Client: An isoleucine on a helix lies at the heart of this site, where the CDR2 and CDR3 loops of a nanobody both meet it. The target is glutathione-specific gamma-glutamylcyclotransferase from Saccharospirillum.

Target sequence: MWVFGYGSLIWNPEMAVVEDGAASLAHYRREMCIKATVHRGSPEQPGLVLGIRYQAGGCCEGHAFRLDQAQLQPSLHRLIERELVTDCYVPLWLPIDLSDGRSVSALTMVVNESHPQFVQPDLDDKVEMIRHAVGGRGSSRDYLLNIARHLSENDIRDAEIESLVVRLQSQRNHRHVFE

Starting nanobody: EVQLVESGGGLVQAGDSLRLSCTASGRVSGNNVFAWFRQAPGKEREFVSVILPIFGYTDYADSVRGRFSISADSAKNTVYLQMNSLKPEDTAVYYCAVTKSGSFRRLKNGTGDAHWGQGTQVTVSS

Predicted structure:
């Protein structure tokens, strides 16, 4: 069984893995499109968290993990607790391309676009949500910056994440907060 | 709308086996969670087993672990509970339930929104 990671699974899988490597998922893209009201925001000041969505012609670079069959049930339990506590994601079997040239079917957690927490603000609104939101696990800003750092450390470029980081560091956005 | 029909209950002796079936009418998505619960006379409904069919995750109450086995046949929209080494303490009405995968923990704990079957009686004589 293969699992595709595009976010925190890349650097912190919390599963029993027998093989792993760089992989790409065709026709999907990363997006900050899940409204966060608990861990990275509040109901009054929601933040954003990461998902992937279908995009014809797109490509999402990530990491693939082949699970140890002897420890499959404990690994699946941790994956469920981590990713499927809410209905914000749906599990799908999707074809992925491994860096060694194999094509495999991998379990992938894709955004549930029918969920009320699925949102598509424009770039300026995304920046403002991420800039101001704080939740039980910290700020939405720190969440985004941590994603950007780990993707860079894994040699992954992502246009959505990079654009948001550039906008957060903009001089005009710097003065908005409390001045 | 999802409707659930349980079958396979009956009267058996201690040590016997039974196989319960739960068939969903209508299409369930691959992210649905199925569970078995049971309720003995005068007791609260208790969790028995859960399955997430899309990738074969299963879990069991400690009282049935090693004796009961849950499985799914997605082509038939059917979930099974194989009950081996039955004990008089297993006597109950067995209910099938279904919810979305995001409700997994709440369903396992007997809370949250779910569609329930009518139940099937299992009686284990000593």
């Amino acid at each position: 069984m293969w699992v595709f990671g595009y976010g925190s699974l890349i650097w912190n899988p919390e599963m029993a893995v027998v093989e792993d490597g760089a992989a790409s998922l065709a026709h999907y893209r990363r997006e900050m499109c899940i409204k966060a009201t608990v861990h990275r925001g509040s109901p009054e000041q929601p933040g954003l968290v990461l998902g992937i969505r279908y995009q014809a012609g797109g490509c999402c670079e990530g990491h693939a993990f082949r699970l140890d069959q002897a420890q499959l049930q404990p690994s699946l339990h941790r994956l469920i607790e981590r990713e499927l506590v809410t209905d914000c994601y749906v599990p799908l079997w999707l074809p992925i391309d491994l860096s060694d040239g194999r094509s495999v079917s991998a379990l992938t957690m894709v955004v549930n676009e029918s969920h009320p927490q699925f949102v598509q603000p424009d770039l300026d609104d995304k920046v403002e949500m991420i800039r101001h939101a704080v939740g039980g696990r910290g700020s939405s800003r720190d969440y985004l910056l941590n994603i950007a750092r780990h993707l860079s450390e894994n040699d992954i470029r992502d246009a959505e994440i990079e654009s948001l980081v550039v906008r957060l560091q903009s001089q005009r956005n710097h003065r908005h907060v409390f001045e | 709308e999802v409707q659930l029909v349980e079958s396979g209950g009956g009267l058996v002796q201690a040590g016997d086996s039974l196989r319960l079936s739960c068939t969903a009418s209508g299409r369930v998505s691959g992210n649905n969670v199925f569970a078995w619960f049971r309720q003995a006379p005068g007791k609260e409904r208790e969790f028995v087993s859960v399955i997430l069919p899309i990738f074969g995750y299963t879990d069991y109450a400690d009282s049935v672990r090693g004796r009961f086995s849950i499985s799914a046949d997605s082509a038939k929209n059917t979930v099974y509970l194989q009950m081996n080494s039955l004990k008089p303490e297993d006597t109950a009405v067995y209910y099938c339930a279904v919810t979305k995968s995001g409700s997994f923990r709440r369903l396992k704990n007997g809370t949250g929104d779910a569609h329930w079957g009518q139940g099937t009686q299992v009686t284990v004589s000593s």

How do they fit together?

Consultant: Every structure and outcome here is computed, not measured. Numbering runs sequentially along each chain, without an antibody scheme. That isoleucine is the target's I80, in a helical stretch with Q73, L76, H77, E81, L84 and V85. The target also offers M1 and D87 on loops, and P91, W93 and L107 on strands. Each step mutates the best nanobody so far, the template, so mutated residues are always the binder's and their contact partners the target's.

Client: The first step is N31R/Y57F/G102L. N31 rests on the target's P91, Y57 lies against L76, H77 and I80 and hydrogen-bonds to H77, and the backbone of G102 bonds to D87. What happens?

Consultant: The score is about level, so the template stays. R31 only grazes the target, F57 keeps the packing without the hydrogen bond, and L102 adds contact with L84, V90 and P91. The binder's L52 loses its packing against I80. Gains and losses may cancel.

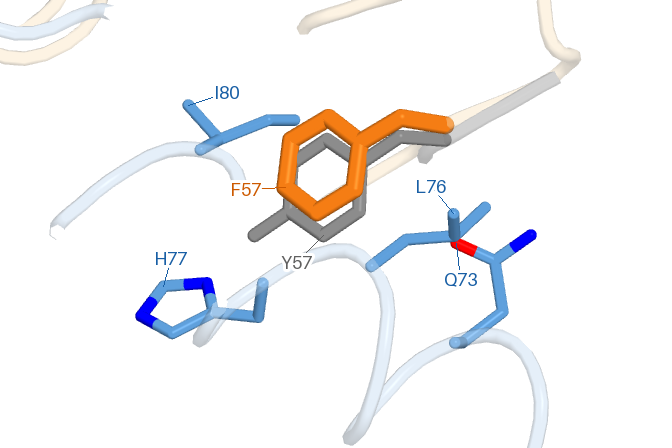
Y57F is shown with the old side chain in gray, the new one in orange, and target residues Q73, L76, H77 and I80 in blue. The close-ups each come from a single predicted structure, whose polar contacts are dashed; some don't hold up in repeat predictions, and the text doesn't count them.

Client: What about Y57L/T58G/K100R? Y57 sits on the target's helix, the backbone of T58 bonds to Q73, and K100 leans on D87.

Consultant: It is far inferior by the score. The nanobody cannot be placed reliably, so there are no new contacts to read. Losing the aromatic ring or loosening CDR2 with glycine could be responsible.

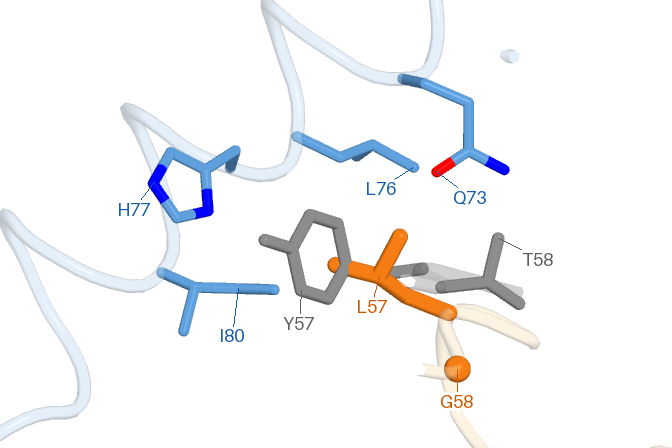
Y57L and T58G are shown with target residues Q73, L76, H77 and I80.

Client: And F55L/G102L? F55 touches the target's M1, L76, I80, L84 and L107, while G102 has its backbone bond to D87.

Consultant: This pair is far superior by the score and becomes the template. L55 fits against I80, P91 and L107, and L102 reaches L84 and P91 while keeping the D87 bond. The binder's S101 gains a hydrogen bond to D87, and its S103 settles on V85. The leucines may let both loops fit the nonpolar patch better, though neither earns the credit alone.

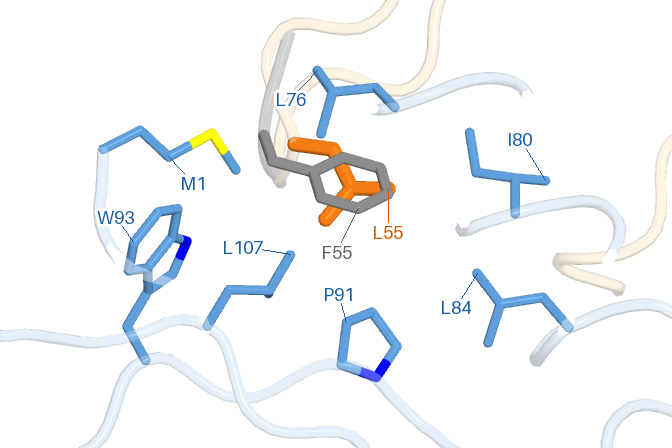
F55L is shown among target residues including I80, L84, P91 and L107.

Client: How does Y57T/T58S fare? Y57 covers the target's L76, H77 and I80, and T58 bonds to Q73 through its backbone.

Consultant: By the score it is far inferior, and no dependable binding arrangement emerges. Threonine is probably too short to replace the ring, although T58S may contribute.

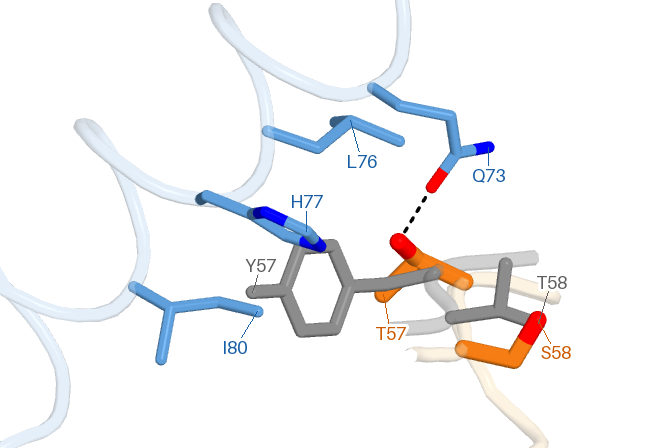
Y57T and T58S appear beside target residues Q73, L76, H77 and I80.

Client: Next is I54N/S103N/F104L. I54 contacts the target's P91 and W93, with a backbone bond to W93. S103 touches V85 and bonds to its backbone, and F104 rests on I80.

Consultant: The result is superior by the score, and all three mutations carry forward. N54 gives up the packing but keeps the backbone bond and adds another hydrogen bond to W93. N103 and L104 retain their predecessors' contacts. The new polar bond is a plausible reason, but it is not isolated.

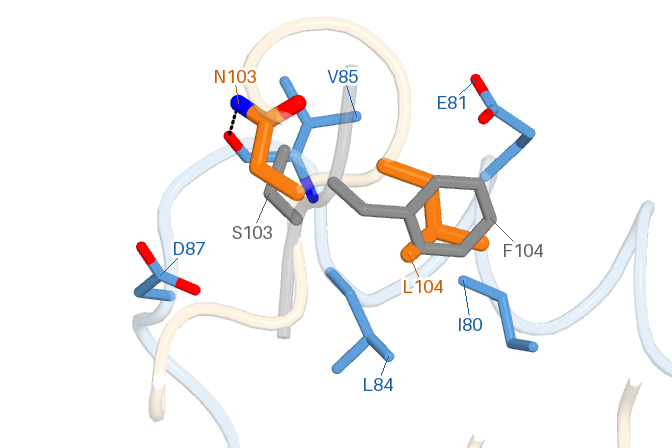
S103N and F104L are shown with target residues I80, E81, L84, V85 and D87.

Client: What of N31T/L102V/R105K? N31 touches the target's P91 and bonds to its backbone, L102 contacts L84, P91 and D87, and R105 forms a salt bridge with E81.

Consultant: That is inferior by the score and is dropped. T31 merely brushes P91, V102 keeps only L84, and K105 has no lasting contact. Valine and lysine may both lack the reach needed, even though lysine preserves the charge.

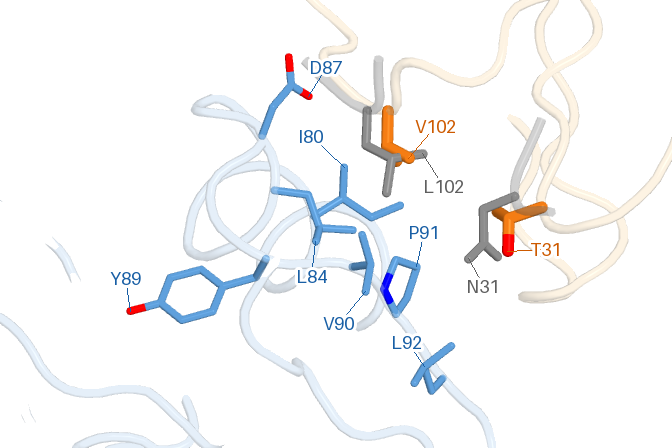
L102V and N31T are shown with target residues including L84, D87 and P91.

Client: And G56S/D59G? The backbone of G56 bonds to the target's Q73, and D59 skims H77.

Consultant: The score marks it inferior. S56 keeps the bond, and G59 makes no steady contact. The contacts explain little, though moving glycines around may alter the loop's preferred shape.

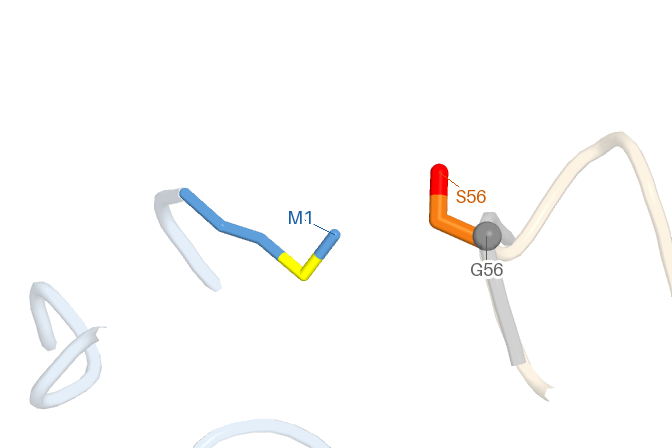
G56S is shown with target residue M1.

Client: Then comes Y57H/L104F/R105H. Y57 lies along the target's helix, L104 touches I80, and R105 pairs with E81.

Consultant: This variant is far inferior by the score, with no trustworthy placement. Histidine is smaller and more polar than tyrosine and, unlike arginine, mostly uncharged, so both the packing and the salt bridge may suffer.

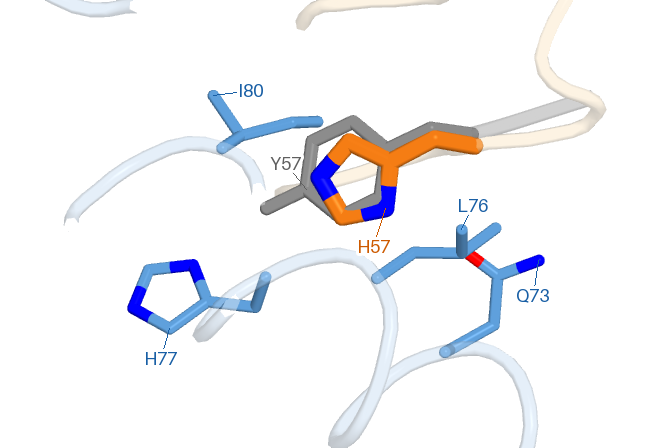
Y57H appears with target residues Q73, L76, H77 and I80.

Client: What does D59F/L104I/R106I do? D59 is at the edge of the target's H77, L104 sits against I80, and R106 has no stable partner.

Consultant: It comes out inferior by the score. Neither F59 nor I106 engages the target, and I104 leaves I80 and only grazes E81. Branching close to the backbone may suit position 104 poorly, but the other mutations could matter too.

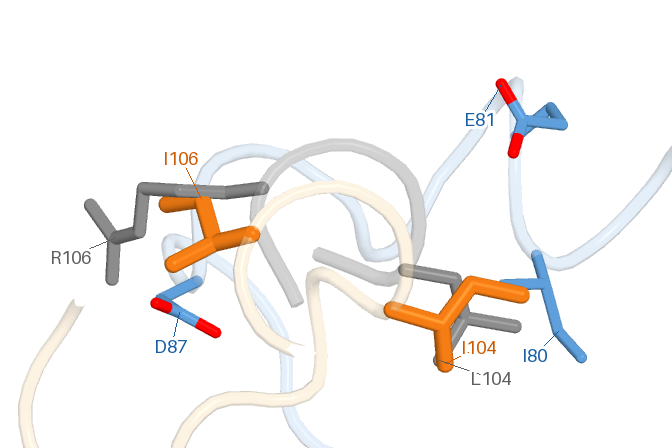
L104I and R106I are shown with target residues I80, E81 and D87.

Client: How about L52I/Y57F? L52 just brushes the target's I80, and Y57 has its helix packing and its bond to H77.

Consultant: The two designs are comparable by the score, and the template is unchanged. I52 still brushes I80, and F57 covers L76, H77 and I80. This suggests that the ring matters more than the hydroxyl's hydrogen bond.

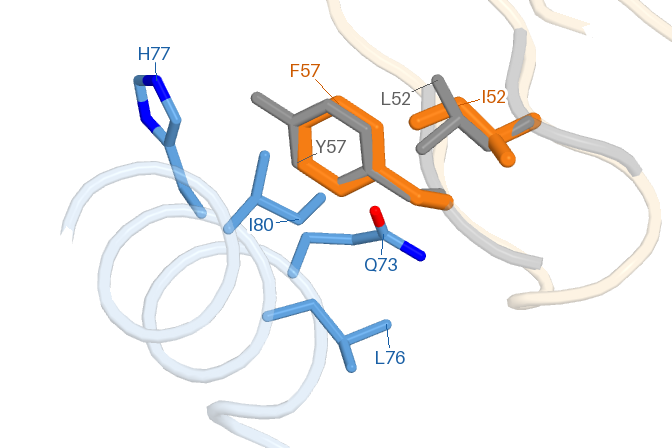
Y57F and L52I are shown beside target residues Q73, L76, H77 and I80.

Client: And T58R/L102Y? T58 has the backbone bond to the target's Q73. L102 lies against L84 and P91, with a backbone bond to D87.

Consultant: By the score this is superior, and both mutations enter the template. R58 and Y102 keep the same partners, so the contacts do not explain the gain. Tyrosine's broad ring might cover L84 and P91 more fully, but the arginine could also contribute.

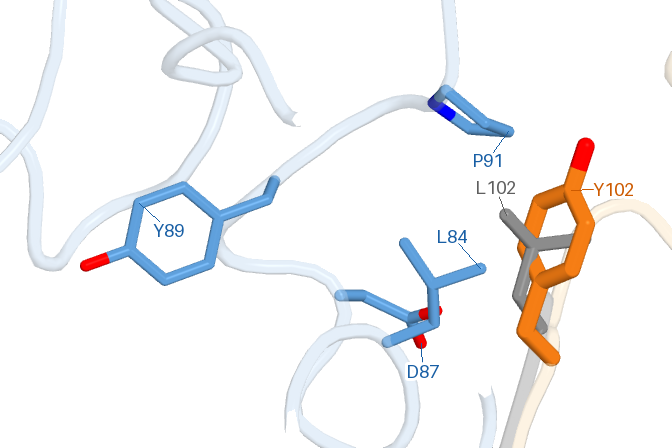
L102Y is shown with target residues L84, D87, Y89 and P91.

Client: What happens with Y57F/N109D? Y57 packs along the target's helix and bonds to H77, whereas N109 has no regular contact.

Consultant: The score is essentially unchanged, and so the template stands. F57 preserves the packing, and D109 finds no partner. Again the hydroxyl looks dispensable.

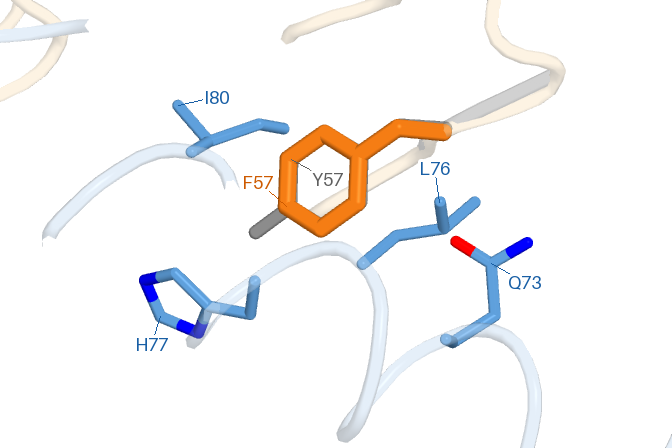
Y57F appears against target residues Q73, L76, H77 and I80.

Client: Now take Y57W/S101G. Y57 contacts the target's L76, H77 and I80, and S101 hydrogen-bonds to D87.

Consultant: It proves far inferior by the score. W57 keeps the packing, extends it to Q73 and bonds to that residue's backbone. However, G101 hardly reaches D87, and the binder's R105 loses its salt bridge to E81. Either the bulkier ring or the flexible glycine may unsettle CDR3.

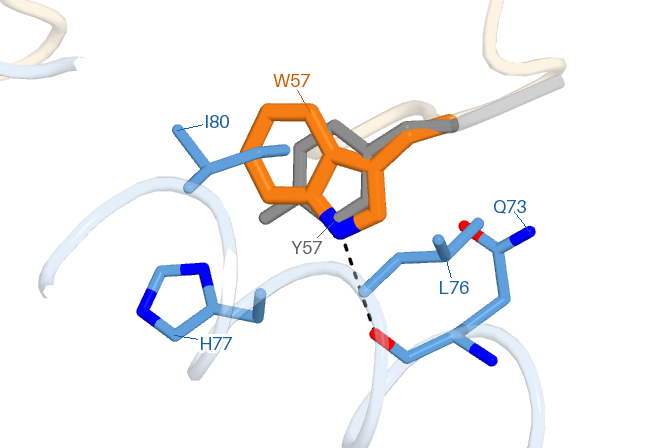
Y57W is shown with target residues Q73, L76, H77 and I80.

Client: And Y57L/N103M? Y57 has the same helix contacts, and in this template N103 only skims the target's V85.

Consultant: The score puts it down as far inferior, and the nanobody's position is uncertain. Both variants carrying L57 behave this way, which suggests that a nonpolar side chain without a flat ring is not enough.

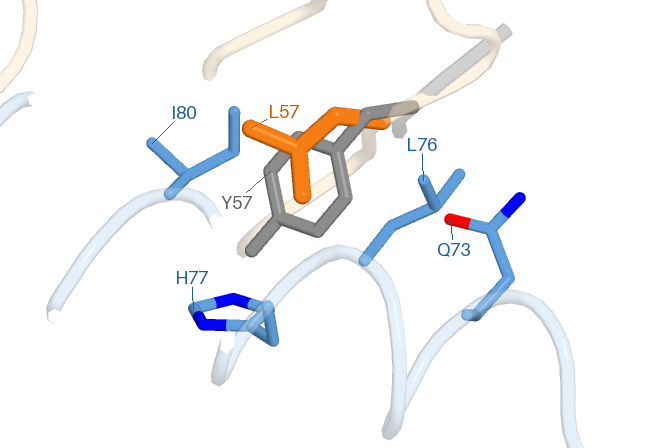
Y57L is shown beside target residues Q73, L76, H77 and I80.

Client: What about Y57F/Y102L/G110P? Y57 rests on the target's helix, Y102 contacts L84, P91 and D87, and G110 has no steady partner.

Consultant: This one is inferior by the score. F57 keeps the packing, L102 keeps its partners, P110 makes no lasting contact, and the binder's N31 regains its hold on P91. Since Y57F seems tolerated elsewhere, the likelier causes are losing the ring at 102 or stiffening CDR3 with proline.

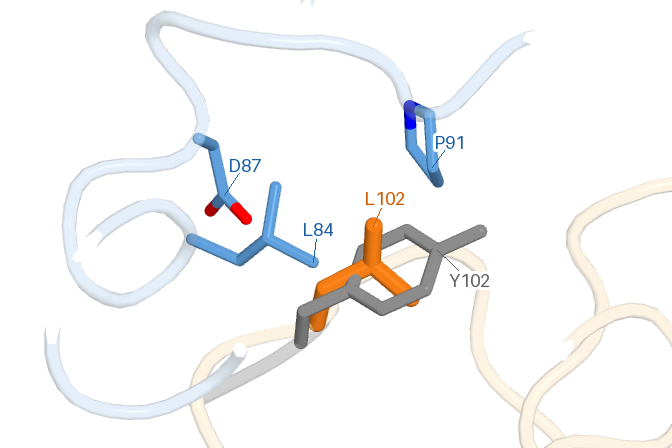
Y102L is shown with target residues L84, D87 and P91.

Client: How does G56N/S101T compare? G56 bonds through its backbone to the target's Q73, and S101 bonds to D87.

Consultant: It is inferior to the template by the score. N56 retains the backbone bond, but T101 loses the hydrogen bond and barely meets D87. That loss may be the cost, or position 56 may need the backbone angles that glycine allows.

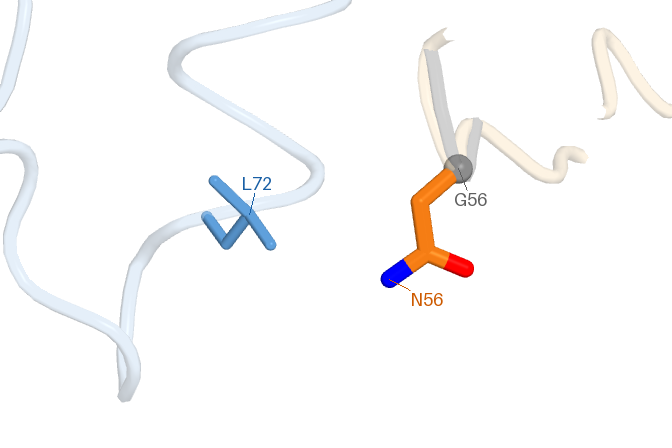
G56N is shown with target residue L72.

Client: And N103M/R105D? N103 lightly touches the target's V85, and R105 pairs with E81.

Consultant: The pair is far inferior by the score. M103 does settle against V85, but D105 has no stable contact, and the binder's S101 and Y102 both lose their bonds to D87. An acidic side chain near E81 is probably repelled, which could displace the loop.

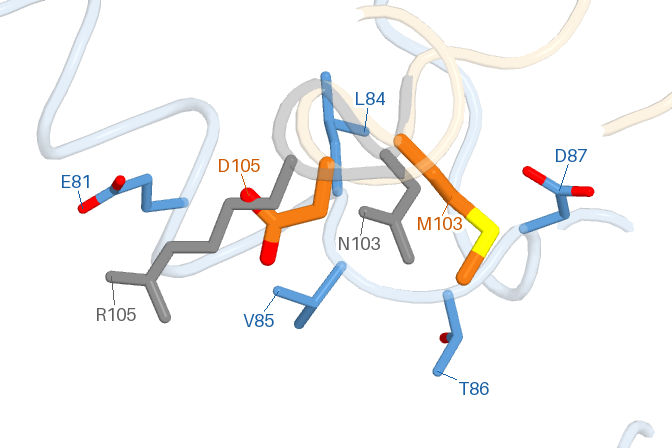
N103M and R105D are shown with target residues including E81, V85 and D87.

Client: What does Y57Q/R58N give? Y57 lies over the target's L76, H77 and I80, and the backbone of R58 bonds to Q73.

Consultant: A design that is far inferior by the score and has no reliable placement. Glutamine can form hydrogen bonds but offers no aromatic face, which is the likely problem, though R58N is not excluded.

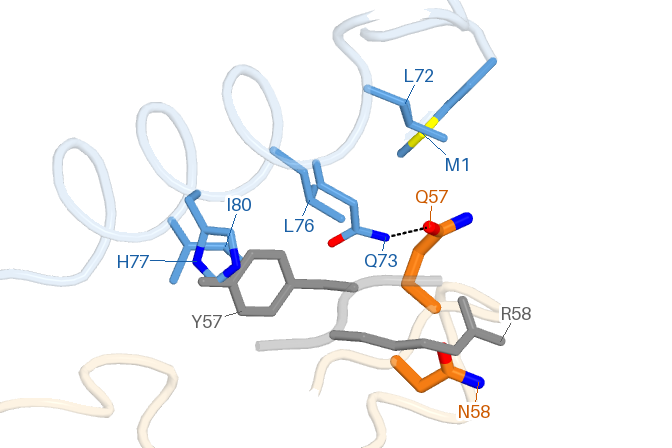
Y57Q and R58N are shown with target residues including Q73, L76, H77 and I80.

Client: Which design is best overall?

Consultant: The one carrying I54N/F55L/T58R/G102Y/S103N/F104L. It is far superior to the start by the score, and its interface is predicted with confidence.

Final sequence: EVQLVESGGGLVQAGDSLRLSCTASGRVSGNNVFAWFRQAPGKEREFVSVILPNLGYRDYADSVRGRFSISADSAKNTVYLQMNSLKPEDTAVYYCAVTKSYNLRRLKNGTGDAHWGQGTQVTVSS

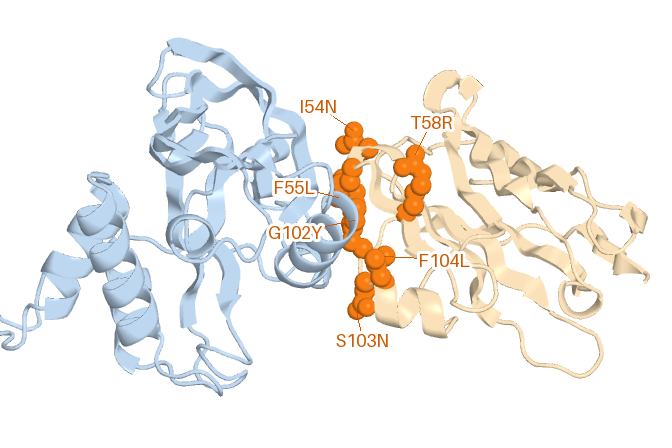
The whole final complex is shown with the target in pale blue, the binder in pale orange, and side chains that differ from the start as orange spheres.

Client: So what does this target want from a binder?

Consultant: The predictions favor tyrosine or phenylalanine at binder position 57, lying over the target's L76, H77 and I80. They also favor leucines at binder positions 55 and 104 around I80, and tyrosine at 102, with leucine a workable alternative, against the target's L84 and P91.

Around that nonpolar core, the favored design pairs binder R105 with target E81, binder S101 with target D87, and binder N54 with target W93. Backbone bonds run from binder positions 56 and 58 to Q73, from 54 to W93, and from 102 to D87.

Because the mutations come in groups, individual preferences remain inferences. Still, the predictions argue against leucine, threonine, glutamine, histidine or tryptophan at 57, against valine at 102 or isoleucine at 104, and against replacing the binder's G56, S101 or R105, particularly with an acidic residue at 105.